# Substitutions in a minibinder against a hotdog fold thioesterase

The surface that this binder covered, on a hotdog fold thioesterase from Actinomycetes, was a patch of strands and loops with the end of a helix at one edge. It offered a nonpolar center, several threonines, exposed backbone and two acidic side chains.

Target sequence: MTDTRSDPRPESPWITTDELNANGGELAARMGILFTEVGYDRVVATMPVEGNTQPYGILHGGASVVLAESVGSMMAVLYAGEGRAAVGMTINAIHHRPASSGMVTAVGTVMQAGRTTASIAIVLTDDQGRRVCSCTLLCQLRDAPPVQSGQRAG

Starting binder, a minibinder of 73 residues: SNREIKAAVLSHLASEMSKKGFDEKRIEELVKIMESFSMKQIGRAKARVNRLILNGASIDEIEKTVKAVAKEN

Modelled complex:
Amino acid sequence: MTDTRSDPRPESPWITTDELNANGGELAARMGILFTEVGYDRVVATMPVEGNTQPYGILHGGASVVLAESVGSMMAVLYAGEGRAAVGMTINAIHHRPASSGMVTAVGTVMQAGRTTASIAIVLTDDQGRRVCSCTLLCQLRDAPPVQSGQRAG
Amino acid sequence: SNREIKAAVLSHLASEMSKKGFDEKRIEELVKIMESFSMKQIGRAKARVNRLILNGASIDEIEKTVKAVAKEN
């Protein structure tokens, strides 16, 4: 009989920014996504506008969504805990302002997290602190398979 | 803050160049140049240097790019 509702979370997250940035995958690497904070209160990452623009030279709306999903998924993984996984189910984005140069910063915070789901709010701002994009991400939280994926040995 | 973002970007680029085995003194010199960059220049440097590192460029190519960004408005 275990109830995780009362379990305290460690003050330090079990994932560091160095680990996140070393293992971000090809898309994050190409886009220049850099995690600068990871914690239970928030996850923060930045991304340059250059290299991620749409044809008229402003930040591509889809690039904002990739940054937002990267931040939100990591927040979900953090809340899922070691030995568990988070899988993105839906993301919604509202694009408020263009960004034409410099860096954009995404801040993710938990709206609600339980044993099986996490919903995360992500806000992107430009170098002047103006809101560029607002996202919500829903993730499924589940136990990671220990040695098998799918239907292998019985 | 912008100052924190700049510091994080520079620390990360330095780490990536160090992982490639580039000379530490040359890395330090490049970081010193970028410390004076505006946020527009930081965005350009992050994008261009990151791509060069990913594509296996030499530190000479990276230096050339950093100096070019330094001259852009």
């Amino acid at each position: 009989m275990t109830d995780t509702r009362s379990d305290p979370r460690p003050e330090s997250p079990w994932i560091t920014t160095d680990e996140l940035n070393a293992n971000g995958g090809e898309l994050a690497a190409r886009m220049g996504i850099l995690f600068t904070e990871v914690g239970y209160d928030r996850v923060v990452a930045t991304m340059p506008v250059e290299g991620n623009t749409q044809p008229y030279g402003i930040l591509h709306g889809g690039a904002s969504v990739v940054l937002a999903e990267s931040v939100g998924s990591m927040m979900a993984v953090l809340y899922a805990g070691e030995g568990r996984a988070a899988v993105g189910m839906t993301i919604n984005a509202i694009h408020h302002r263009p960004a034409s140069s410099g860096m954009v910063t995404a801040v993710g915070t938990v709206m609600q997290a339980g044993r099986t789901t996490a919903s995360i709010a992500i806000v992107l701002t430009d170098d002047q602190g103006r809101r560029v994009c607002s996202c919500t991400l829903l993730c499924q939280l589940r136990d990671a398979p220990p040695v098998q994926s799918g239907q292998r040995a019985g | 803050s912008n100052r924190e973002i700049k510091a994080a970007v520079l620390s990360h680029l330095a780490s990536e160049m160090s992982k490639k085995g580039f000379d530490e003194k040359r890395i330090e010199e490049l970081v010193k140049i970028m410390e004076s960059f505006s946020m527009k220049q930081i965005g350009r440097a992050k994008a261009r240097v990151n791509r060069l590192i990913l594509n296996g460029a030499s530190i000479d190519e990276i230096e050339k790019t950093v100096k070019a960004v330094a001259k852009e408005n």

Every structure and binding effect described here was predicted by computation, and none was measured.

The binder used its first and third helices. From the first, Ile5, Ala8 and His12 lay on the target's strands, and Asn2 hydrogen-bonded to the backbone of the target's Asp127. Ile5 joined Met39, Ile42 and Lys46 of the third helix around the target's Met103, while the binder's Arg48 formed a salt bridge with the target's Glu50. Each candidate was made from the best design so far, called the parent, and compared with it.

## Arginine in place of Lys46

Swapped into the parent, arginine severely impaired predicted binding. The binder's Lys46 had rested on the target's Gly32, Pro48 and Met103, but the candidate had no reliable docked position. Both residues are positive, so the shape of arginine's broad, highly polar tip may have suited this largely nonpolar spot poorly.

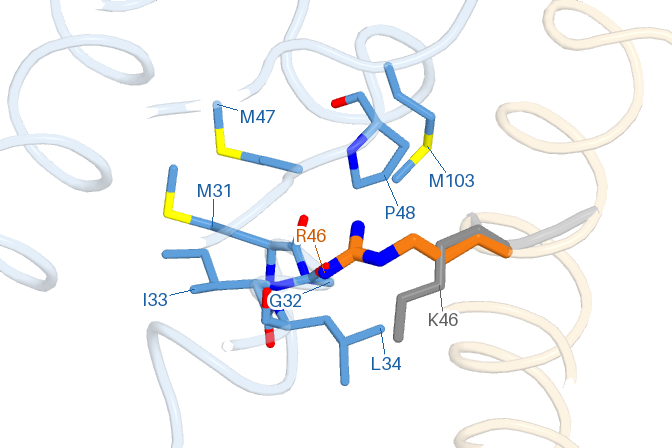
Arginine in place of Lys46, superimposed on the parent's pose near the target's Gly32, Pro48 and Met103, with the old side chain gray, the new one orange and target residues blue. Dashes in these pictures mark polar contacts in a single prediction; some don't hold up in repeat predictions, and the text doesn't count them.

## Lysine in place of Asn2, methionine in place of Val9

This variant seemed, in the prediction, to bind far less strongly than the parent. Asn2 had bonded to the target's Asp127 backbone, and Val9 had only grazed the target's Leu34 and Met103. With no convincing complex to inspect, neither substitution could be singled out.

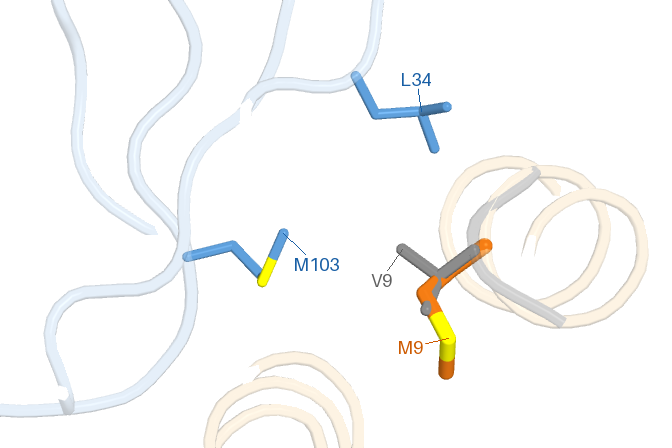
Methionine in place of Val9, superimposed on the parent's pose beside the target's Leu34 and Met103.

## Glycine in place of Ser36

Basically, glycine left predicted binding where it was. Position 36, in the binder's second helix, made no lasting contact with the target before or after, which probably explained the indifference. The parent was retained.

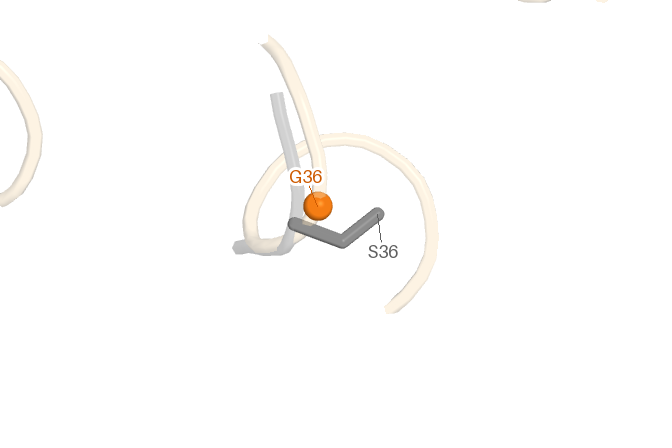
Glycine in place of Ser36, with no target residue near enough to draw.

## Histidine in place of Leu54

Histidine rendered the binder far less potent in modelled binding. Leu54 had leaned on the target's Ala29, at the helical edge of the site, and without it no dependable pose emerged. An alanine methyl group offers nothing to hydrogen-bond with, so a polar ring was plausibly a poor partner.

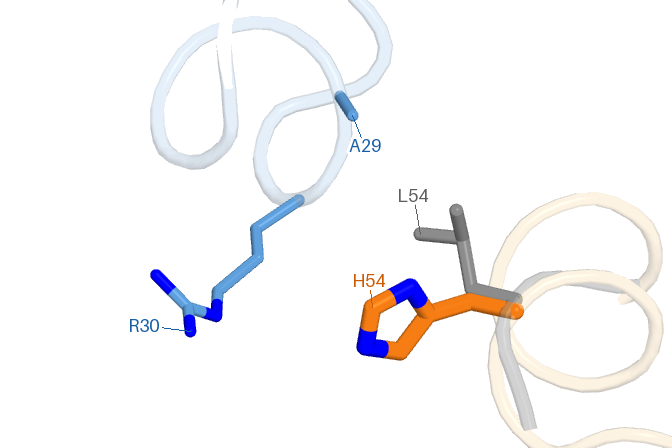
Histidine in place of Leu54, superimposed on the parent's pose near the target's Ala29 and Arg30.

## Isoleucine in place of Val9, serine in place of Ala47

With this pair, predicted binding went up. Isoleucine, one carbon larger than valine, turned a glancing contact into packing against the target's Thr46 and Met103. Serine kept alanine's contacts with the target's Pro48 and Glu50 and added a hydrogen bond to the Glu50 backbone. Meanwhile, the binder's Ile5 traded the target's Met103 for Thr105.

Fuller packing, the new bond or both could have been responsible. Both substitutions were carried forward in the new parent.

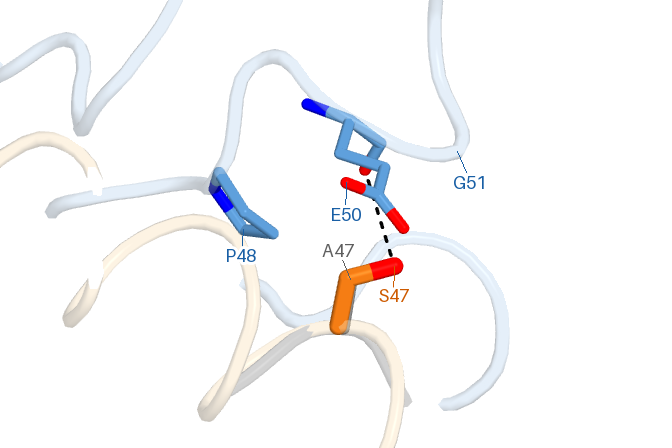
Serine in place of Ala47, beside the target's Pro48, Glu50 and Gly51.

## Lysine in place of Ile5, leucine in place of Met39

Introduced into the parent, these substitutions sharply reduced predicted binding. Lys5 still touched the target's Thr46, and gained a hydrogen bond to its Thr105 and a salt bridge with its Asp127. However, Leu39 lacked methionine's contact with the target's Met103, and the binder's Ala8, Ile9 and Ile42 each lost a contact. The new polar interactions apparently could not repay the lost packing.

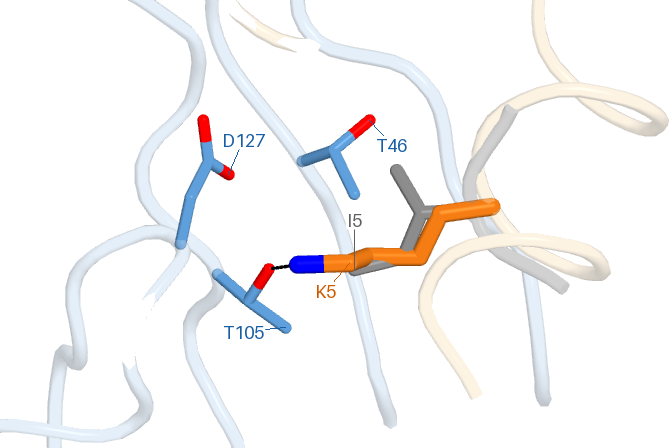
Lysine in place of Ile5, with the target's Thr46, Thr105 and Asp127.

## Asparagine in place of Arg48, valine in place of Leu54

This candidate appeared to bind much more weakly than the parent in the model. Both side chains were shorter: Asn48 gave up the salt bridge to the target's Glu50, and Val54 scarcely reached the target's Ala29. The binder's Arg44 took over the bridge, while its Ala8 left the target's Thr36. Either shortening might have caused the decline.

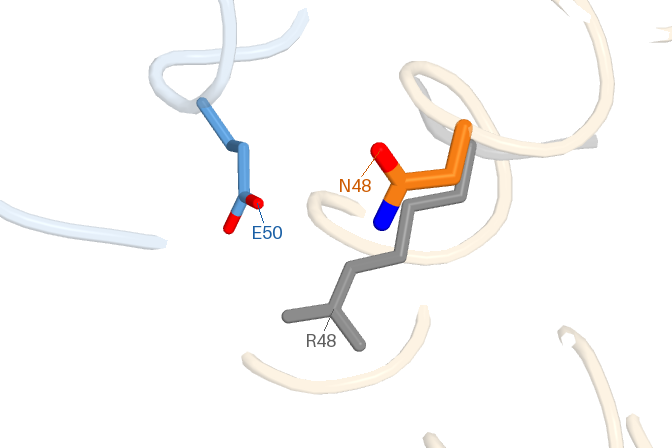
Asparagine in place of Arg48, near the target's Glu50.

## Threonine in place of Arg44

In essence, threonine moved predicted binding neither up nor down. Arg44 had lain against the target's Glu50, and threonine kept that contact while adding a hydrogen bond. A positive charge therefore seemed dispensable here, but the parent stayed unchanged.

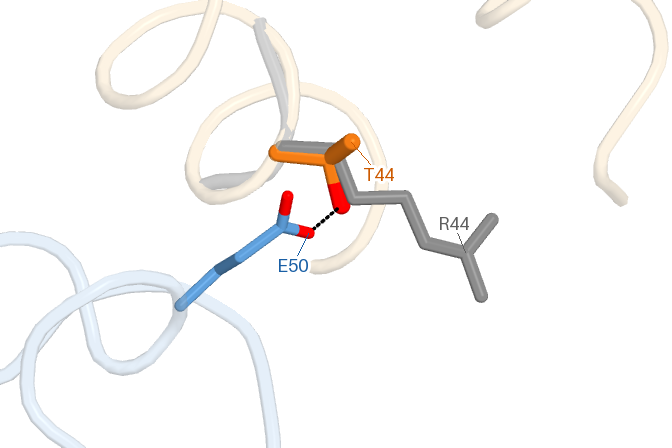
Threonine in place of Arg44, beside the target's Glu50.

## Phenylalanine in place of Ala8

Phenylalanine made the binder far less potent in computed binding. Like alanine, it sat against the target's Thr36, so the contacts did not explain the drop. A large ring may have been hard to accommodate between helix and strand.

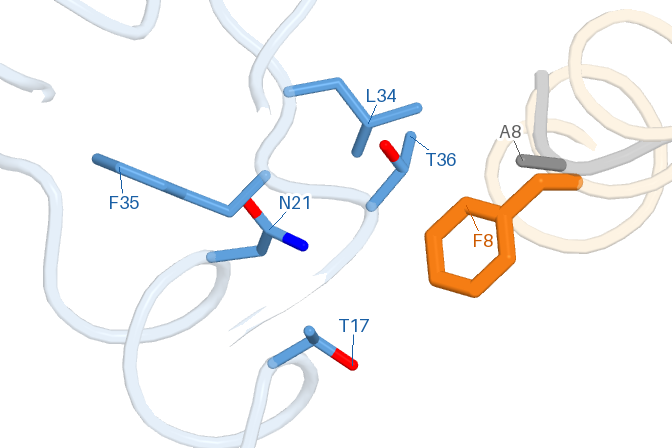
Phenylalanine in place of Ala8, near the target's Leu34, Phe35 and Thr36.

## Tyrosine in place of Ile5, serine in place of Gly43

What happened to predicted binding with these two was a steep fall, and no trustworthy pose remained. Ile5 had sat on the target's Thr46 and Thr105, while Gly43 had skimmed its Pro48, Glu50, Gly102 and Met103. Added bulk at either position could have held the binder off the surface.

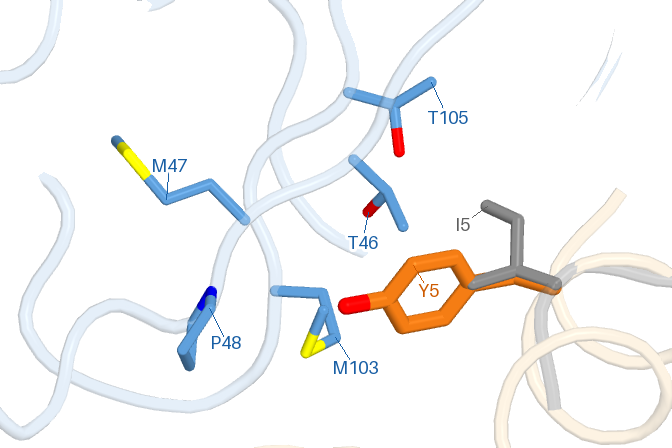
Tyrosine in place of Ile5, superimposed on the parent's pose near the target's Thr46, Met103 and Thr105.

## Leucine in place of Ile5, valine in place of Lys40

Placed in the parent, this pair did not appreciably alter predicted binding, and it was not kept. Leu5 held on to the target's Thr46 and exchanged Thr105 for Met103, while Val40 touched the target's Ser101 as lysine had. The binder's Ala8 and Ile9 lost their contacts with the target's Thr36 and Thr46, respectively. A similarly sized aliphatic residue seemed acceptable at position 5.

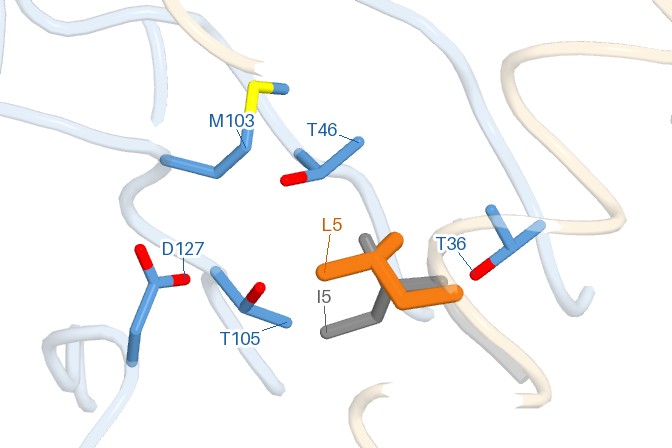
Leucine in place of Ile5, with the target's Thr46, Met103 and Thr105.

## Asparagine in place of Lys46, glutamate in place of Arg48

It seemed that this variant would bind far less strongly than the parent, and it could not be docked with confidence. Asparagine lacked the long carbon chain that lysine had laid across the target's Pro48 and Met103. Glutamate put a negative charge where arginine had paired with the target's Glu50. Lost packing and repulsion were both plausible causes.

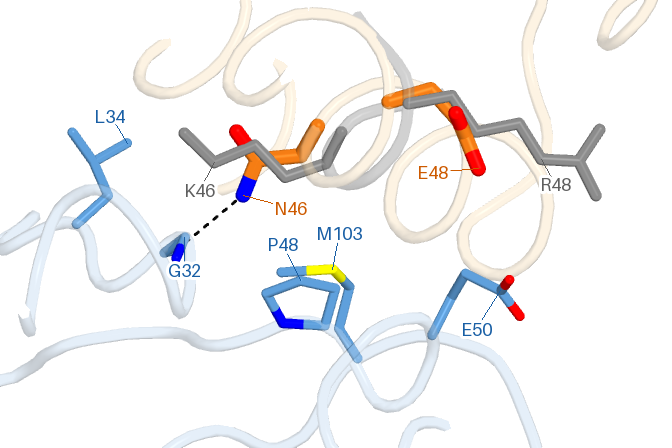
Asparagine in place of Lys46 and glutamate in place of Arg48, near the target's Pro48, Glu50 and Met103.

## Phenylalanine in place of Arg44

Put simply, phenylalanine pushed predicted binding far downward. Arginine had contacted the target's Glu50, whereas this candidate found no credible pose. Since threonine had been tolerated, the likelier problem was a bulky nonpolar ring beside a carboxylate, rather than the missing charge.

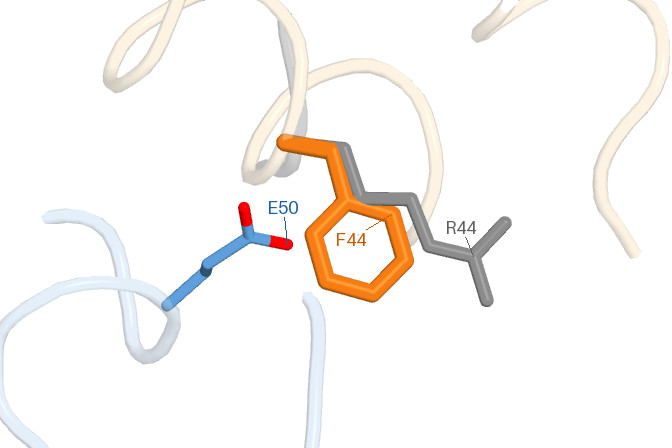
Phenylalanine in place of Arg44, superimposed on the parent's pose by the target's Glu50.

## Tyrosine in place of Asn2, tryptophan in place of His12

The two aromatic substitutions left the binder much less potent in predicted binding. Tyr2 hydrogen-bonded to the backbone of the target's Asp127 and Gln128 and packed against both, going beyond asparagine's bond to Asp127. Trp12 met the target's Leu34 as histidine had. These richer contacts gave no explanation for the loss.

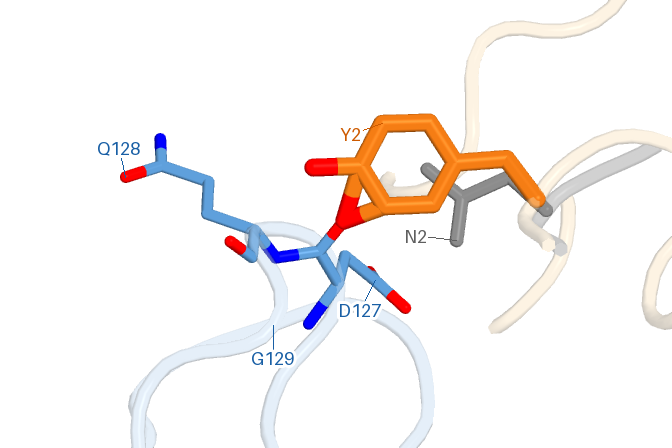
Tyrosine in place of Asn2, with the target's Asp127, Gln128 and Gly129.

## Asparagine in place of Met39

With asparagine, predicted binding went down sharply. Met39 had spanned the target's Met103 and Asp127, but asparagine reached only Asp127, and the binder's Ile42 also came away from Met103. The candidate containing Leu39 had lost the same two contacts, suggesting that methionine's long, flexible reach mattered beyond its nonpolar character.

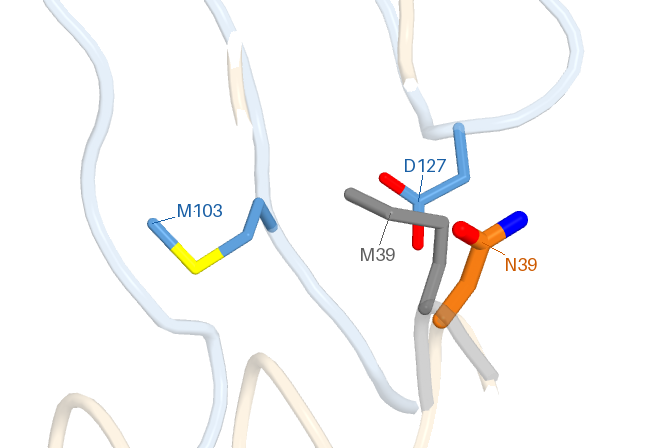
Asparagine in place of Met39, near the target's Met103 and Asp127.

## Methionine in place of Ile42, asparagine in place of Arg48

Built into the parent, these substitutions greatly weakened predicted binding and left the pose uncertain. Ile42 had pressed on the target's Met103, and Arg48 had bridged to its Glu50. Asn48 had now appeared in two much poorer candidates, which cast suspicion on it, although it was never tried alone.

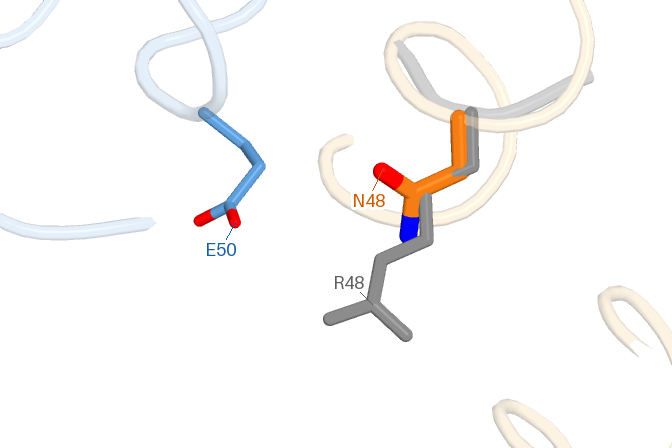
Asparagine in place of Arg48, close to the target's Glu50.

## Serine in place of Ile5

The serine variant looked, by prediction, a weaker binder than the parent. Isoleucine had packed against the target's Thr46 and Thr105, which serine only brushed, and the binder's Ile9 lost Thr46 too. Threonines carry methyl groups as well as hydroxyls, and this pair apparently preferred a larger nonpolar partner.

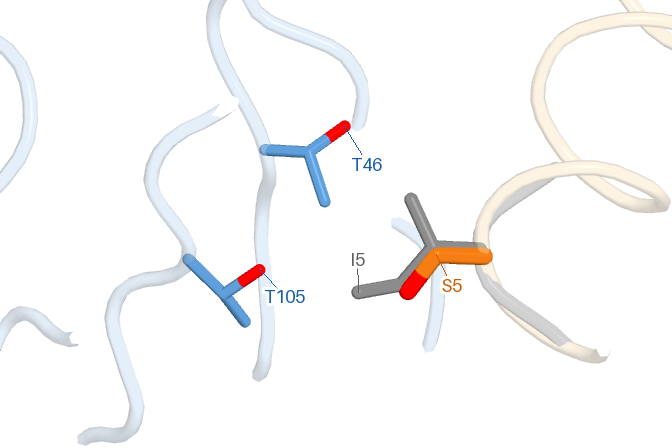
Serine in place of Ile5, near the target's Thr46 and Thr105.

## Tyrosine in place of Lys46

Basically, tyrosine pushed predicted binding upward. It kept lysine's contacts with the target's Gly32, Pro48 and Met103 and added a hydrogen bond to the Gly32 backbone, although the binder's Ile9 slipped off the target's Thr46.

Aromatic rings pack well against proline and methionine, and tyrosine carries a hydroxyl at its tip. That combination may have supplied what arginine and asparagine could not: a broad nonpolar face with a well-placed polar group. This candidate became the parent.

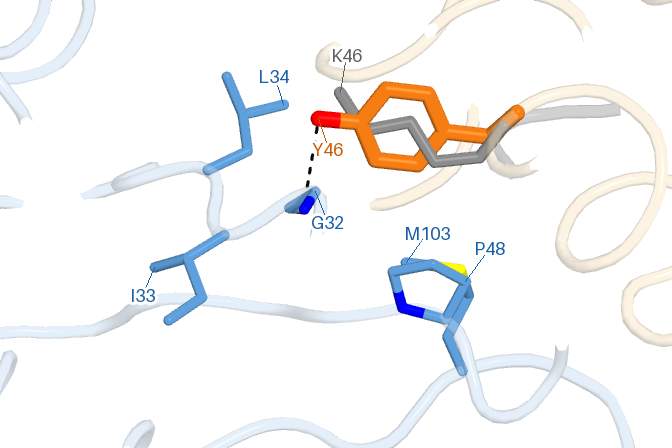
Tyrosine in place of Lys46, with the target's Gly32, Pro48 and Met103.

## Aspartate in place of Ser47, lysine in place of Arg48

This pair rendered the binder less potent in predicted binding. Asp47 still touched the target's Pro48 and Glu50, but lost serine's backbone hydrogen bond and brought a like charge close to Glu50. Lys48 hardly reached that glutamate. The binder's Arg44 picked up the salt bridge and its Asn2 gained packing on the target's Asp127, apparently without making up the difference.

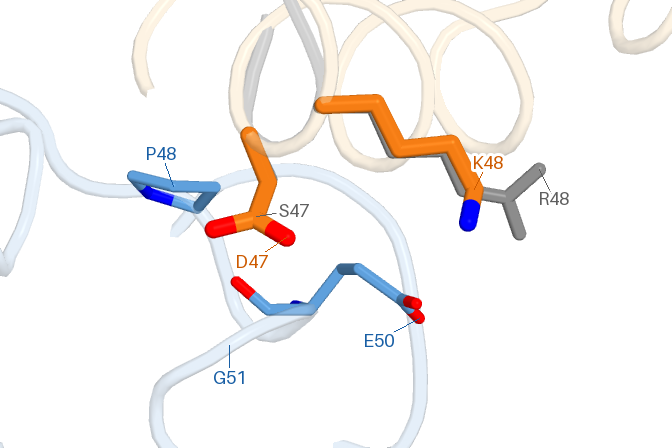
Aspartate in place of Ser47 and lysine in place of Arg48, with the target's Pro48, Glu50 and Gly51.

## The resulting design and the target's preferences

The best design carried isoleucine in place of Val9, tyrosine in place of Lys46 and serine in place of Ala47. It had a confidently modelled interface and was predicted to bind far better than the starting binder.

Final sequence: SNREIKAAILSHLASEMSKKGFDEKRIEELVKIMESFSMKQIGRAYSRVNRLILNGASIDEIEKTVKAVAKEN

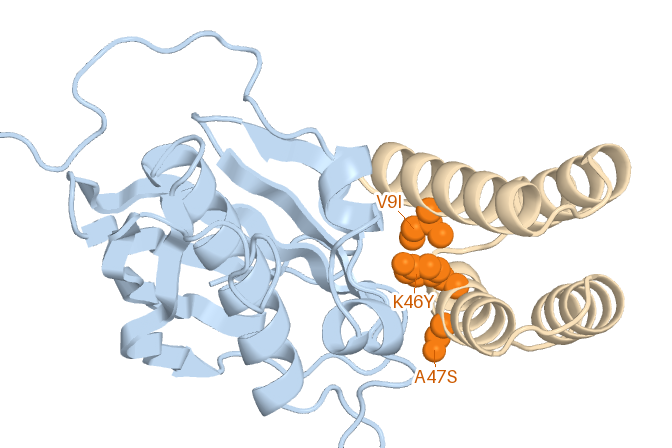
The final complex, with the target pale blue, the binder pale orange and the side chains that differ from the start as orange spheres.

The predictions favored nonpolar packing around the target's Met103, supplied by the binder's Ile9, Met39, Ile42 and Tyr46. They also favored a medium-sized aliphatic residue at binder position 5 against the target's threonines, a small one at 8, and leucine at 54 against the target's Ala29.

The favored polar groups addressed the target's backbone, with Tyr46 bonding to Gly32 and Ser47 to Glu50, although serine's benefit was never separated from that of Ile9. Bonds from the binder's Asn2 to the target's Asp127 and from its Asn50 to Ala29 persisted. Every candidate lacking the binder's Arg48, the partner of the Glu50 side chain, fared worse, though each carried a second substitution.

The predictions argued against arginine at binder position 46, phenylalanine at 8 or 44, and serine, asparagine and histidine at the packing positions 5, 39 and 54, respectively. On evidence from paired substitutions, they also disfavored acidic residues facing the target's Glu50 and new polar contacts bought at the expense of packing on its Met103.